Learning what a CENP-V/GFA domain-containing protein wants from a nanobody

The target is a CENP-V/GFA domain-containing protein from the fungal group Leotiomyceta, shown here as what may be one domain of it.

Target sequence: MEGTCLCGAVTVTINDSELFSRPRGHLCHCLNCRKTASSAFGSNLAIESEKVTIKGAENMNVYADYDTTSGKCVRRHFCKTCGNPIQSIAEAYPGKTILKMGIFEKVMTPEWESFVKDRHPWISGLEGAVQFKAESGGEKV

Starting nanobody, the binder, numbered sequentially from its first residue: QVQLQESGGGLVQAGGSLRLSCAASGSPISNYFATWYRQAPGKQREWVATMAPFGSLSYASSVEGRFTLSRDNAKNTVYLQMNSLKPEDTAVYYCNLERRRENYWGQGTQVTVSS

The predicted pose of the binder on its target:
Amino acid sequence: MEGTCLCGAVTVTINDSELFSRPRGHLCHCLNCRKTASSAFGSNLAIESEKVTIKGAENMNVYADYDTTSGKCVRRHFCKTCGNPIQSIAEAYPGKTILKMGIFEKVMTPEWESFVKDRHPWISGLEGAVQFKAESGGEKV
Amino acid sequence: QVQLQESGGGLVQAGGSLRLSCAASGSPISNYFATWYRQAPGKQREWVATMAPFGSLSYASSVEGRFTLSRDNAKNTVYLQMNSLKPEDTAVYYCNLERRRENYWGQGTQVTVSS
Repeated sequence: MEGTCLCGAVTVTINDSELFSRPRGHLCHCLNCRKTASSAFGSNLAIESEKVTIKGAENMNVYADYDTTSGKCVRRHFCKTCGNPIQSIAEAYPGKTILKMGIFEKVMTPEWESFVKDRHPWISGLEGAVQFKAESGGEKV
Repeated sequence: QVQLQESGGGLVQAGGSLRLSCAASGSPISNYFATWYRQAPGKQREWVATMAPFGSLSYASSVEGRFTLSRDNAKNTVYLQMNSLKPEDTAVYYCNLERRRENYWGQGTQVTVSS
């Protein structure tokens, strides 16, 4: 599956035959994901980095973000021309990337939502999805 | 249809250790958020620890540093290693497997910590 940034300078290809069957897609309602997505929430895929190919990676800038819940750096990648968010790479999750799913035409049904304590009150929870109060895999609501 | 079987509970003196097992059948356990809960008599069920499908681990503050999650995919089993046990850890421990539209519970295993 392939996605491109707004201007076309960065192309992301996901090479995974289990892309739609493995439970890796999620929504995040935390403020940092809202800022990154410029949206009411972030739409993410947590995937092994070796399954992702990026063409035009030289057209990305990286913001090293240390203002995180874990206190560890999150490297936020975005297109330097159009500003489109592409991925986040966290020191806490070596070997994995968090793809920003807004660059893809097709997005799997999210498996869970994180930081639902910060969900805007006018947004309903996604039916059937696992609901985490804060961090993914933490305490459920 | 997924079925869960907890085991490894029992009676132990304070300071001792136990390892709980949650064995799954019917689907790969690695496709689920695997959670341990516990419930003492007369108290609300308490979240203990969760292993995400992608391997991330989370613990309640009351058990962090003493309890450790692990998974054996070949045996389709999640483990909770409980060290430095306290009388306050006495409860029935339940395994839960959850993902979108699927939510499975075991019947529980009793852990009793004597002083």

Every structure and every effect on binding described here was computed, not measured.

The first mutant, with the starting nanobody as the baseline, combined N31S and R99Y. N31, in the binder's first binding loop (CDR1), made only slight contact with the target's P23. R99, in the third loop (CDR3), did more: it paired its charge with the target's E111, hydrogen-bonded to the backbone of S21 and packed against P23. The pair is predicted to be strongly damaging, so the baseline stayed as it was. The model found no reliable placement for either new residue. Tyrosine cannot replace arginine's positive charge, which may have contributed, though the two changes were not separated.

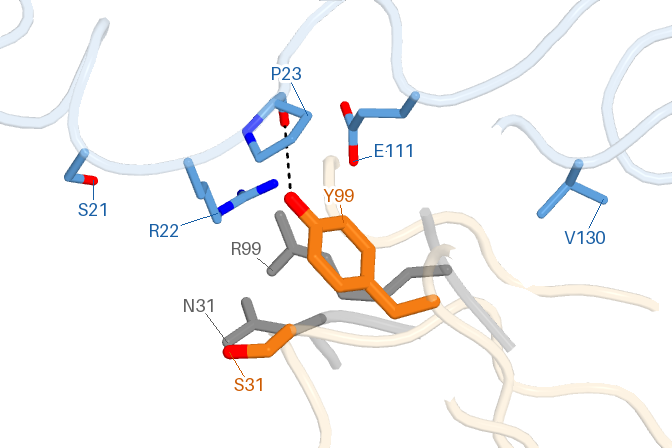
Close-up of N31S and R99Y, with old side chains gray, new ones orange and target residues S21, R22, P23, E111 and V130 blue. These views use one predicted model apiece and draw its polar contacts as dashes; the text counts only contacts that most of the models share.

The next mutant carried F54Y + R99K + R100I. F54, in the second loop (CDR2), packed against the target's Y93 and W112, and R99 made the contacts just described. R100, its CDR3 neighbor, packed against T109 and E111, bonded to E111 through its own backbone, and reached the backbone of E127 with its side chain. Together the changes are predicted to be strongly damaging, and the baseline was kept. Y54 still touched W112 but not Y93; K99 only grazed G128 and V130; I100 packed against E111, G128 and A129. Isoleucine has no polar group to replace arginine's bond to E127, a likely part of the loss.

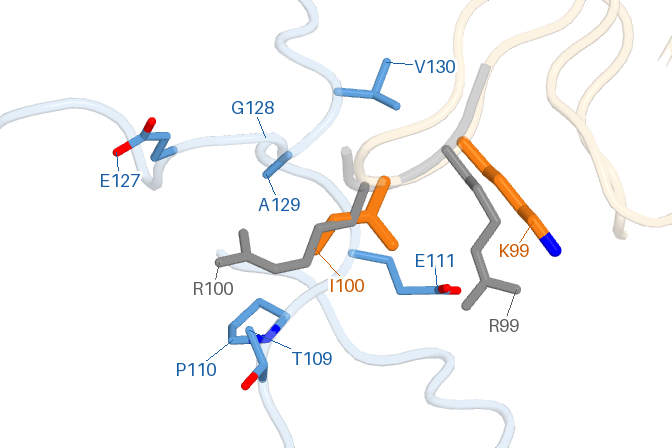
Close-up of R99K and R100I, with target residues T109, P110, E111, E127, G128, A129 and V130.

N31Y + T50Q came next. N31 still had only its light touch on P23, while T50, in CDR2, packed against the target's G137. This mutant is predicted to be damaging, and the baseline did not change. Q50 kept the packing and even gained a hydrogen bond to the backbone of G137, while Y31 brushed S21 and R22. However, the binder's framework residue W47 lost its packing on G138 and E139. The larger glutamine may have disturbed the fit nearby, but N31Y could also be responsible.

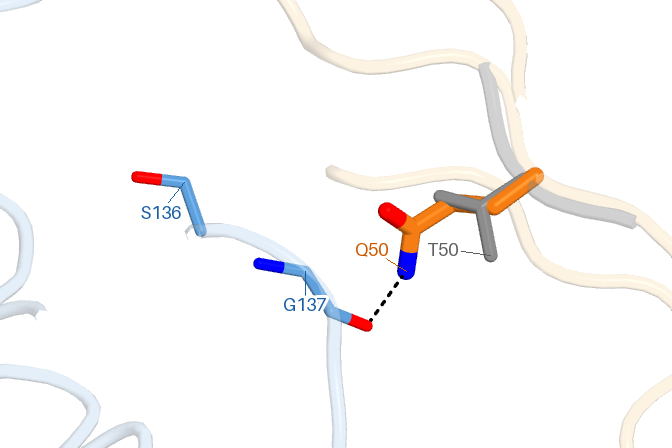
Close-up of T50Q, with the old binder laid onto the new pose and target residues S136 and G137.

The following mutant joined E98Y and R99I, both in CDR3. E98 packed against the target's V130 and K140 and formed a salt bridge with K140; R99 formed its own with E111. The outcome is predicted to be strongly damaging, leaving the baseline in place. Neither new residue had a dependable position in the model. Both changes removed a charge that had an opposite partner on the target, which plausibly explains much of the drop.

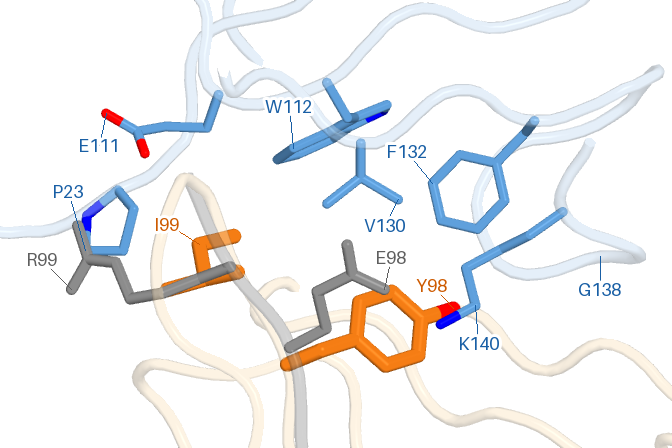
Close-up of E98Y and R99I, with target residues P23, E111, W112, V130, F132, G138 and K140.

In the S58E + E98R mutant, S58 of CDR2 began with a hydrogen bond to the backbone of the target's G137, and E98 with its salt bridge to K140. The combination is predicted to be strongly damaging; the baseline stood. E58 packed against E135, G137 and G138, but this set its negative charge close to that of E135. R98 kept V130 and lost K140. Like charges probably worked against both positions, outweighing a few new contacts elsewhere.

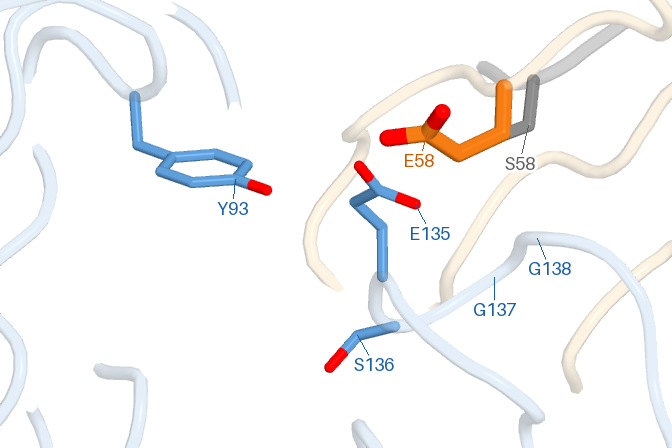
Close-up of S58E, with target residues Y93, E135, S136, G137 and G138.

R99I + R100H + R101F altered three neighboring arginines in CDR3. R99 and R100 had the contacts already described, and R101 packed against the target's G128 while sharing a backbone-to-backbone hydrogen bond with it. This mutant is predicted to be strongly damaging, and the baseline remained. The model could not place the altered loop with confidence, so there are no new contacts to interpret. Losing much of the loop's positive charge near E111 is one possible cause.

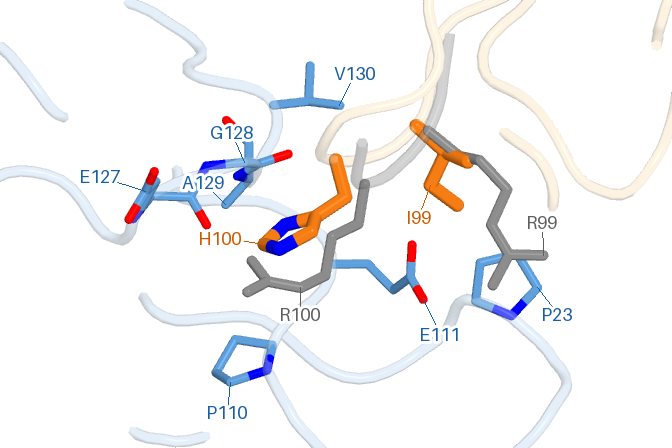
Close-up of R99I and R100H, with the variant laid onto the earlier design's pose and target residues P23, P110, E111, E127, G128, A129 and V130.

N31T + A52H changed two residues that did little at the interface: N31 barely met P23, and A52, in CDR2, had no steady contact. The mutant is predicted to be advantageous and became the new baseline. H52 packed against the target's W112 and S136, and T50 gained a hydrogen bond to the backbone of G138. T31 made no lasting contact, and P53, F54 and R99 each gave up some packing. The aromatic histidine beside W112 is the likeliest source of the gain, though N31T was not tested alone.

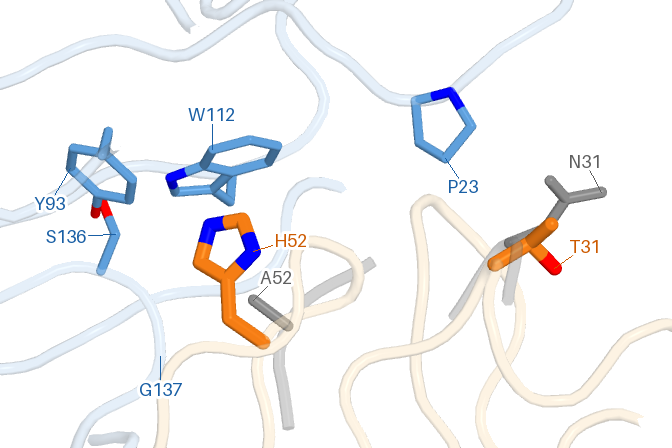
Close-up of N31T and A52H, with target residues P23, Y93, W112, S136 and G137.

On this new baseline, F33L + T50F + R100Y was tried. F33, in CDR1, packed against the target's W112, F132 and G137. T50 touched G137 and bonded to the backbone of G138, and R100 now packed against G128 as well as T109 and E111. The mutant is predicted to be strongly damaging, so the baseline was retained. No trustworthy pose emerged. Leucine removed an aromatic ring and phenylalanine added bulk at 50; either may have hurt, as may the loss of R100's charge.

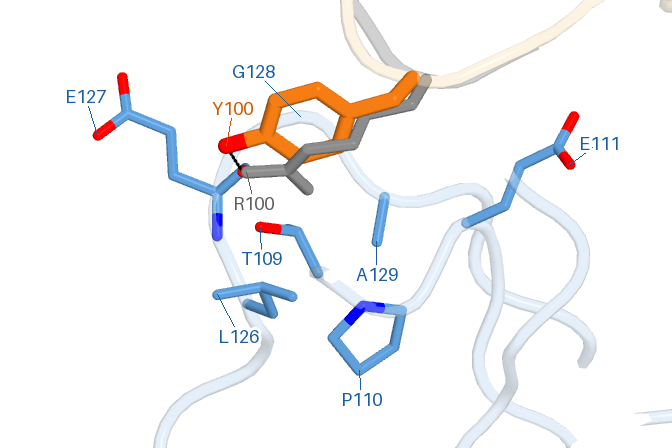
Close-up of R100Y, with target residues T109, P110, E111, L126, E127, G128 and A129.

L57T + S58K returned to CDR2. L57 had no steady contact, and S58 in this baseline only skimmed the target's E135, G137 and G138. The pair is predicted to be advantageous and was carried forward as the baseline. K58 packed against all three residues and formed a salt bridge with E135. That pairing of opposite charges is a reasonable explanation, while T57 still touched nothing and its share is unknown.

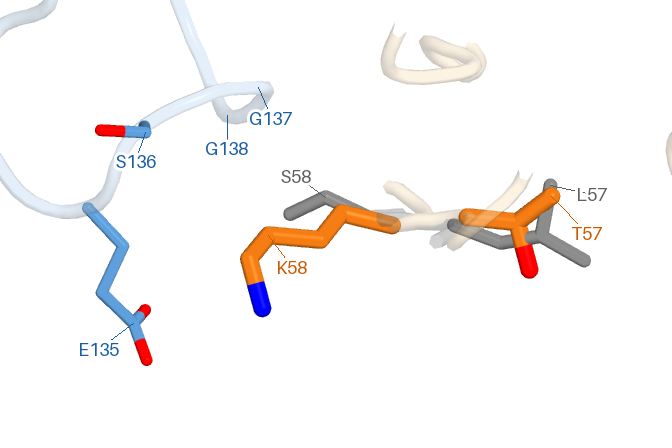
Close-up of L57T and S58K, with target residues E135, S136, G137 and G138.

Three CDR2 changes followed together: T50G + F54Y + S56M. T50 packed against the target's G137, F54 now sat against R24, A46 and K96, and S56 lightly touched Y93. The mutant is predicted to be advantageous, and it replaced the baseline. Y54 kept A46 and K96 and added a hydrogen bond to the backbone of A46, M56 packed against Y93, and G50 barely met G137. Tyrosine's added polar group and methionine's greater size probably helped, but the individual effects are unresolved.

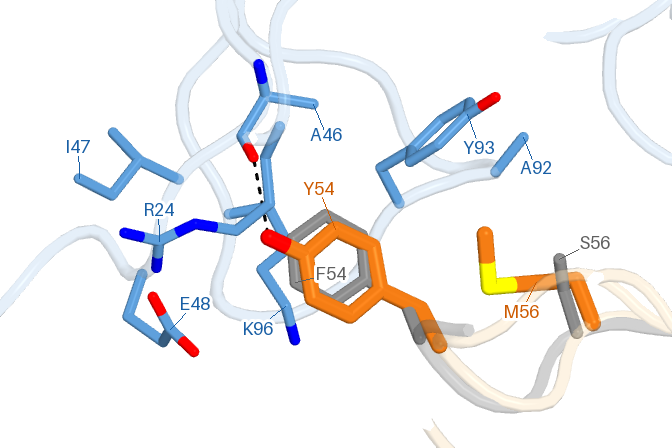
Close-up of F54Y and S56M, with target residues R24, A46, I47, E48, A92, Y93 and K96.

F33Y + R100N tested one residue from CDR1 and one from CDR3. F33 lay against the target's W112, F132 and G137, and R100 held T109, E111, G128 and the backbone of E127. This mutant is predicted to be strongly damaging, and the baseline survived. Y33 kept all of F33's contacts, whereas N100 only grazed E111, G128 and V130. The shorter, uncharged asparagine may account for much of the loss, but a cost from the tyrosine cannot be excluded.

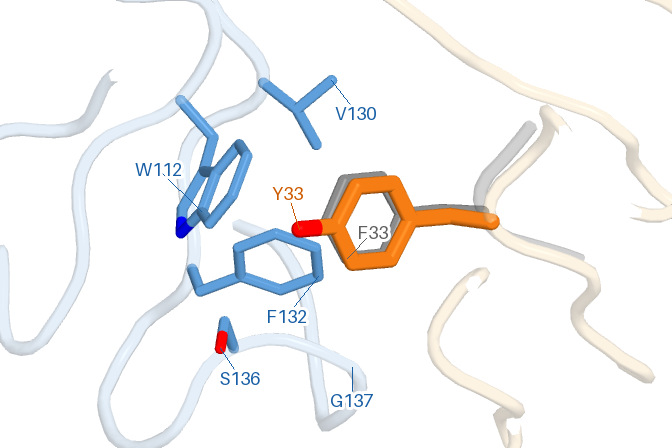
Close-up of F33Y, with target residues W112, V130, F132, S136 and G137.

With Y54V + E98Q, the residues at stake were Y54, against the target's A46 and K96, and E98, in its salt bridge with K140. The result is predicted to be damaging, and the baseline was unchanged. V54 packed against Y93 and K96 but lost the hydrogen bond to A46. Q98 kept its packing and a hydrogen bond to K140, without the charge pairing. Both losses are plausible contributors.

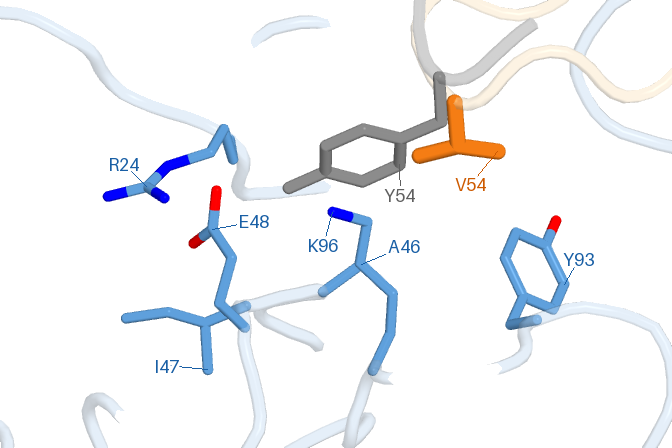
Close-up of Y54V, with target residues R24, A46, I47, E48, Y93 and K96.

Y54Q + K58H + R100N spread its changes over CDR2 and CDR3. Y54 bonded to the backbone of the target's A46, K58 paired with E135, and R100 gripped T109, E111, G128 and E127. The mutant is predicted to be damaging; the baseline held. Q54 met Y93 and K96, H58 bonded to the backbone of S136, and N100 bonded to that of A129. These substitute contacts apparently did not repay the lost aromatic ring at 54 and the lost charge at 100.

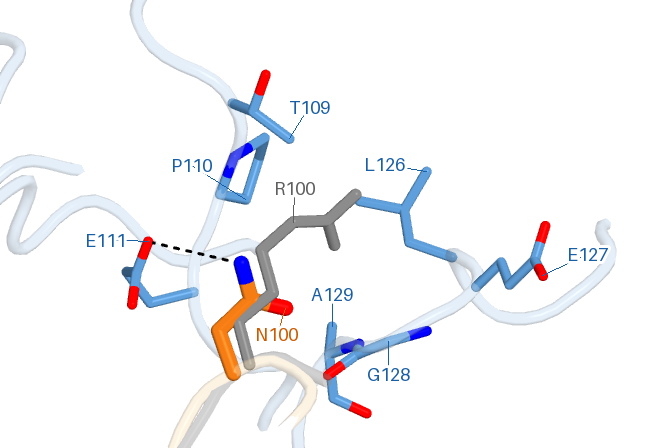
Close-up of R100N, with target residues T109, P110, E111, L126, E127, G128 and A129.

G50N + R100Y + R101S came next. G50 hardly touched the target's G137, R100 had its usual contacts, and R101 packed against G128 beside their shared backbone bond. This combination is predicted to be damaging, and the baseline was not replaced. Y100 kept the bond to E127's backbone and packed against P23, T109, G128 and A129, but lost E111. S101 kept only the backbone bond. Tyrosine's lack of positive charge near E111 may matter, though N50's added size is another candidate.

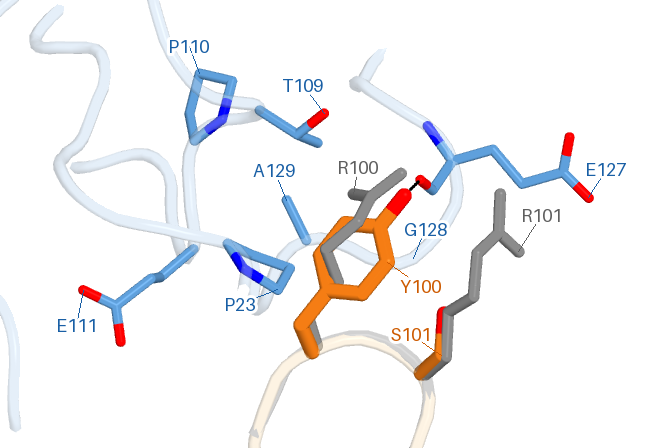
Close-up of R100Y and R101S, with target residues P23, T109, P110, E111, E127, G128 and A129.

The Y54R + R101K mutant affected Y54, with its contacts to the target's A46 and K96, and R101, with its packing and backbone bond at G128. It is predicted to be strongly damaging, so the baseline was kept. K101 preserved both contacts with G128. R54 lost A46 and placed its positive charge near that of K96, a likely source of repulsion.

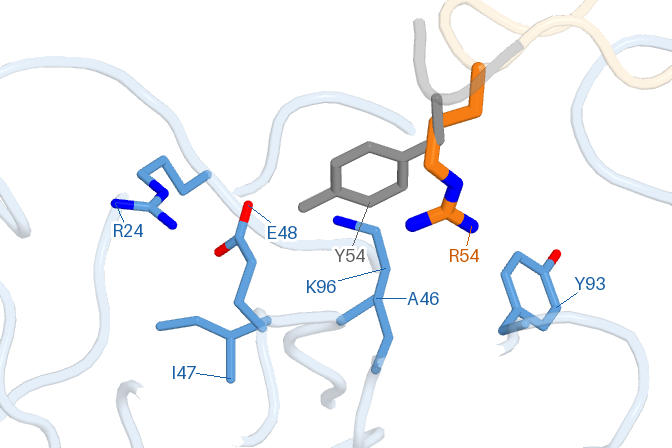
Close-up of Y54R, with target residues R24, A46, I47, E48, Y93 and K96.

K58V + R101N removed a charge from each of two positions: K58, paired with the target's E135, and R101, packed against G128. The mutant is predicted to be tolerated, about level with the baseline, which was not replaced. V58 still packed against E135 and G138, and N101 kept the backbone bond to G128. The surviving contacts may have been enough; the salt bridge at 58 seems helpful at most, not essential.

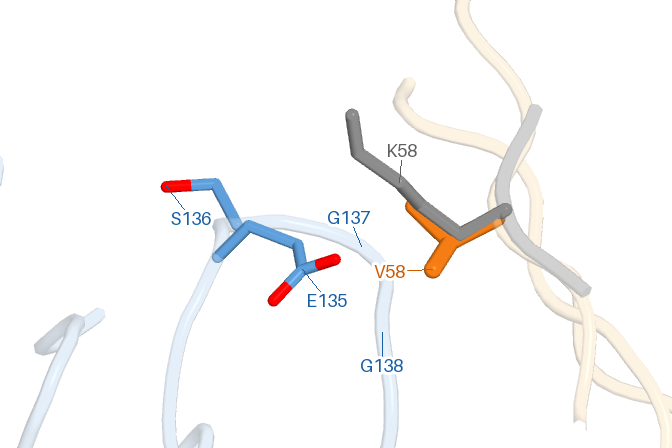
Close-up of K58V, with target residues E135, S136, G137 and G138.

The best design overall was therefore the T50G + F54Y + S56M mutant, which also carried N31T, A52H, L57T and S58K. It is predicted to be far better than the starting nanobody.

Final nanobody: QVQLQESGGGLVQAGGSLRLSCAASGSPISTYFATWYRQAPGKQREWVAGMHPYGMTKYASSVEGRFTLSRDNAKNTVYLQMNSLKPEDTAVYYCNLERRRENYWGQGTQVTVSS

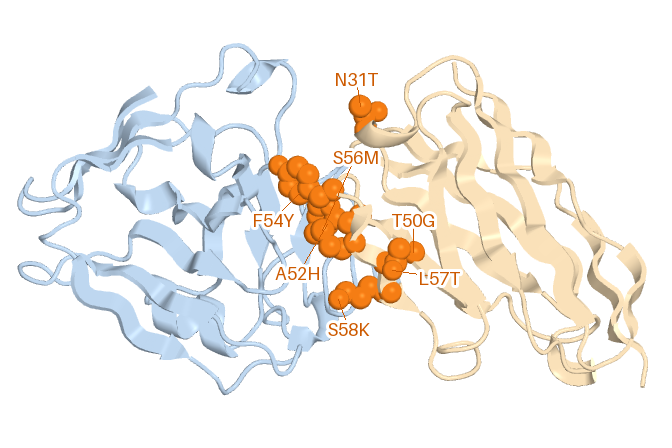
The whole final complex, with the target pale blue, the binder pale orange, and side chains that differ from the start as orange spheres.

For this target, the predictions favor a CDR3 that keeps E98 and R100. E98 faces the positive K140, and every mutant that replaced it fared worse. R100 reaches E111, G128 and the backbone of E127; isoleucine, histidine, tyrosine and asparagine all appeared only in losing mutants. R99 also looked costly to replace in the early designs, but always alongside other changes. At 101, the backbone bond to G128 survived several substitutions, and asparagine was tolerated.

In CDR2, the predictions favor an aromatic residue at 54, best as tyrosine near A46 and K96, and disfavor arginine there. Histidine at 52 suits W112, and methionine at 56 suits Y93. Position 50 seems to want a small residue, since glutamine, phenylalanine and asparagine all came in losing mutants. Position 58 accepts lysine or valine beside E135, while a negative charge is best avoided. In CDR1, F33 is best left alone against W112 and F132. Because nearly all these changes were tested in combination, each lesson is a strong hint at most, not an isolated effect.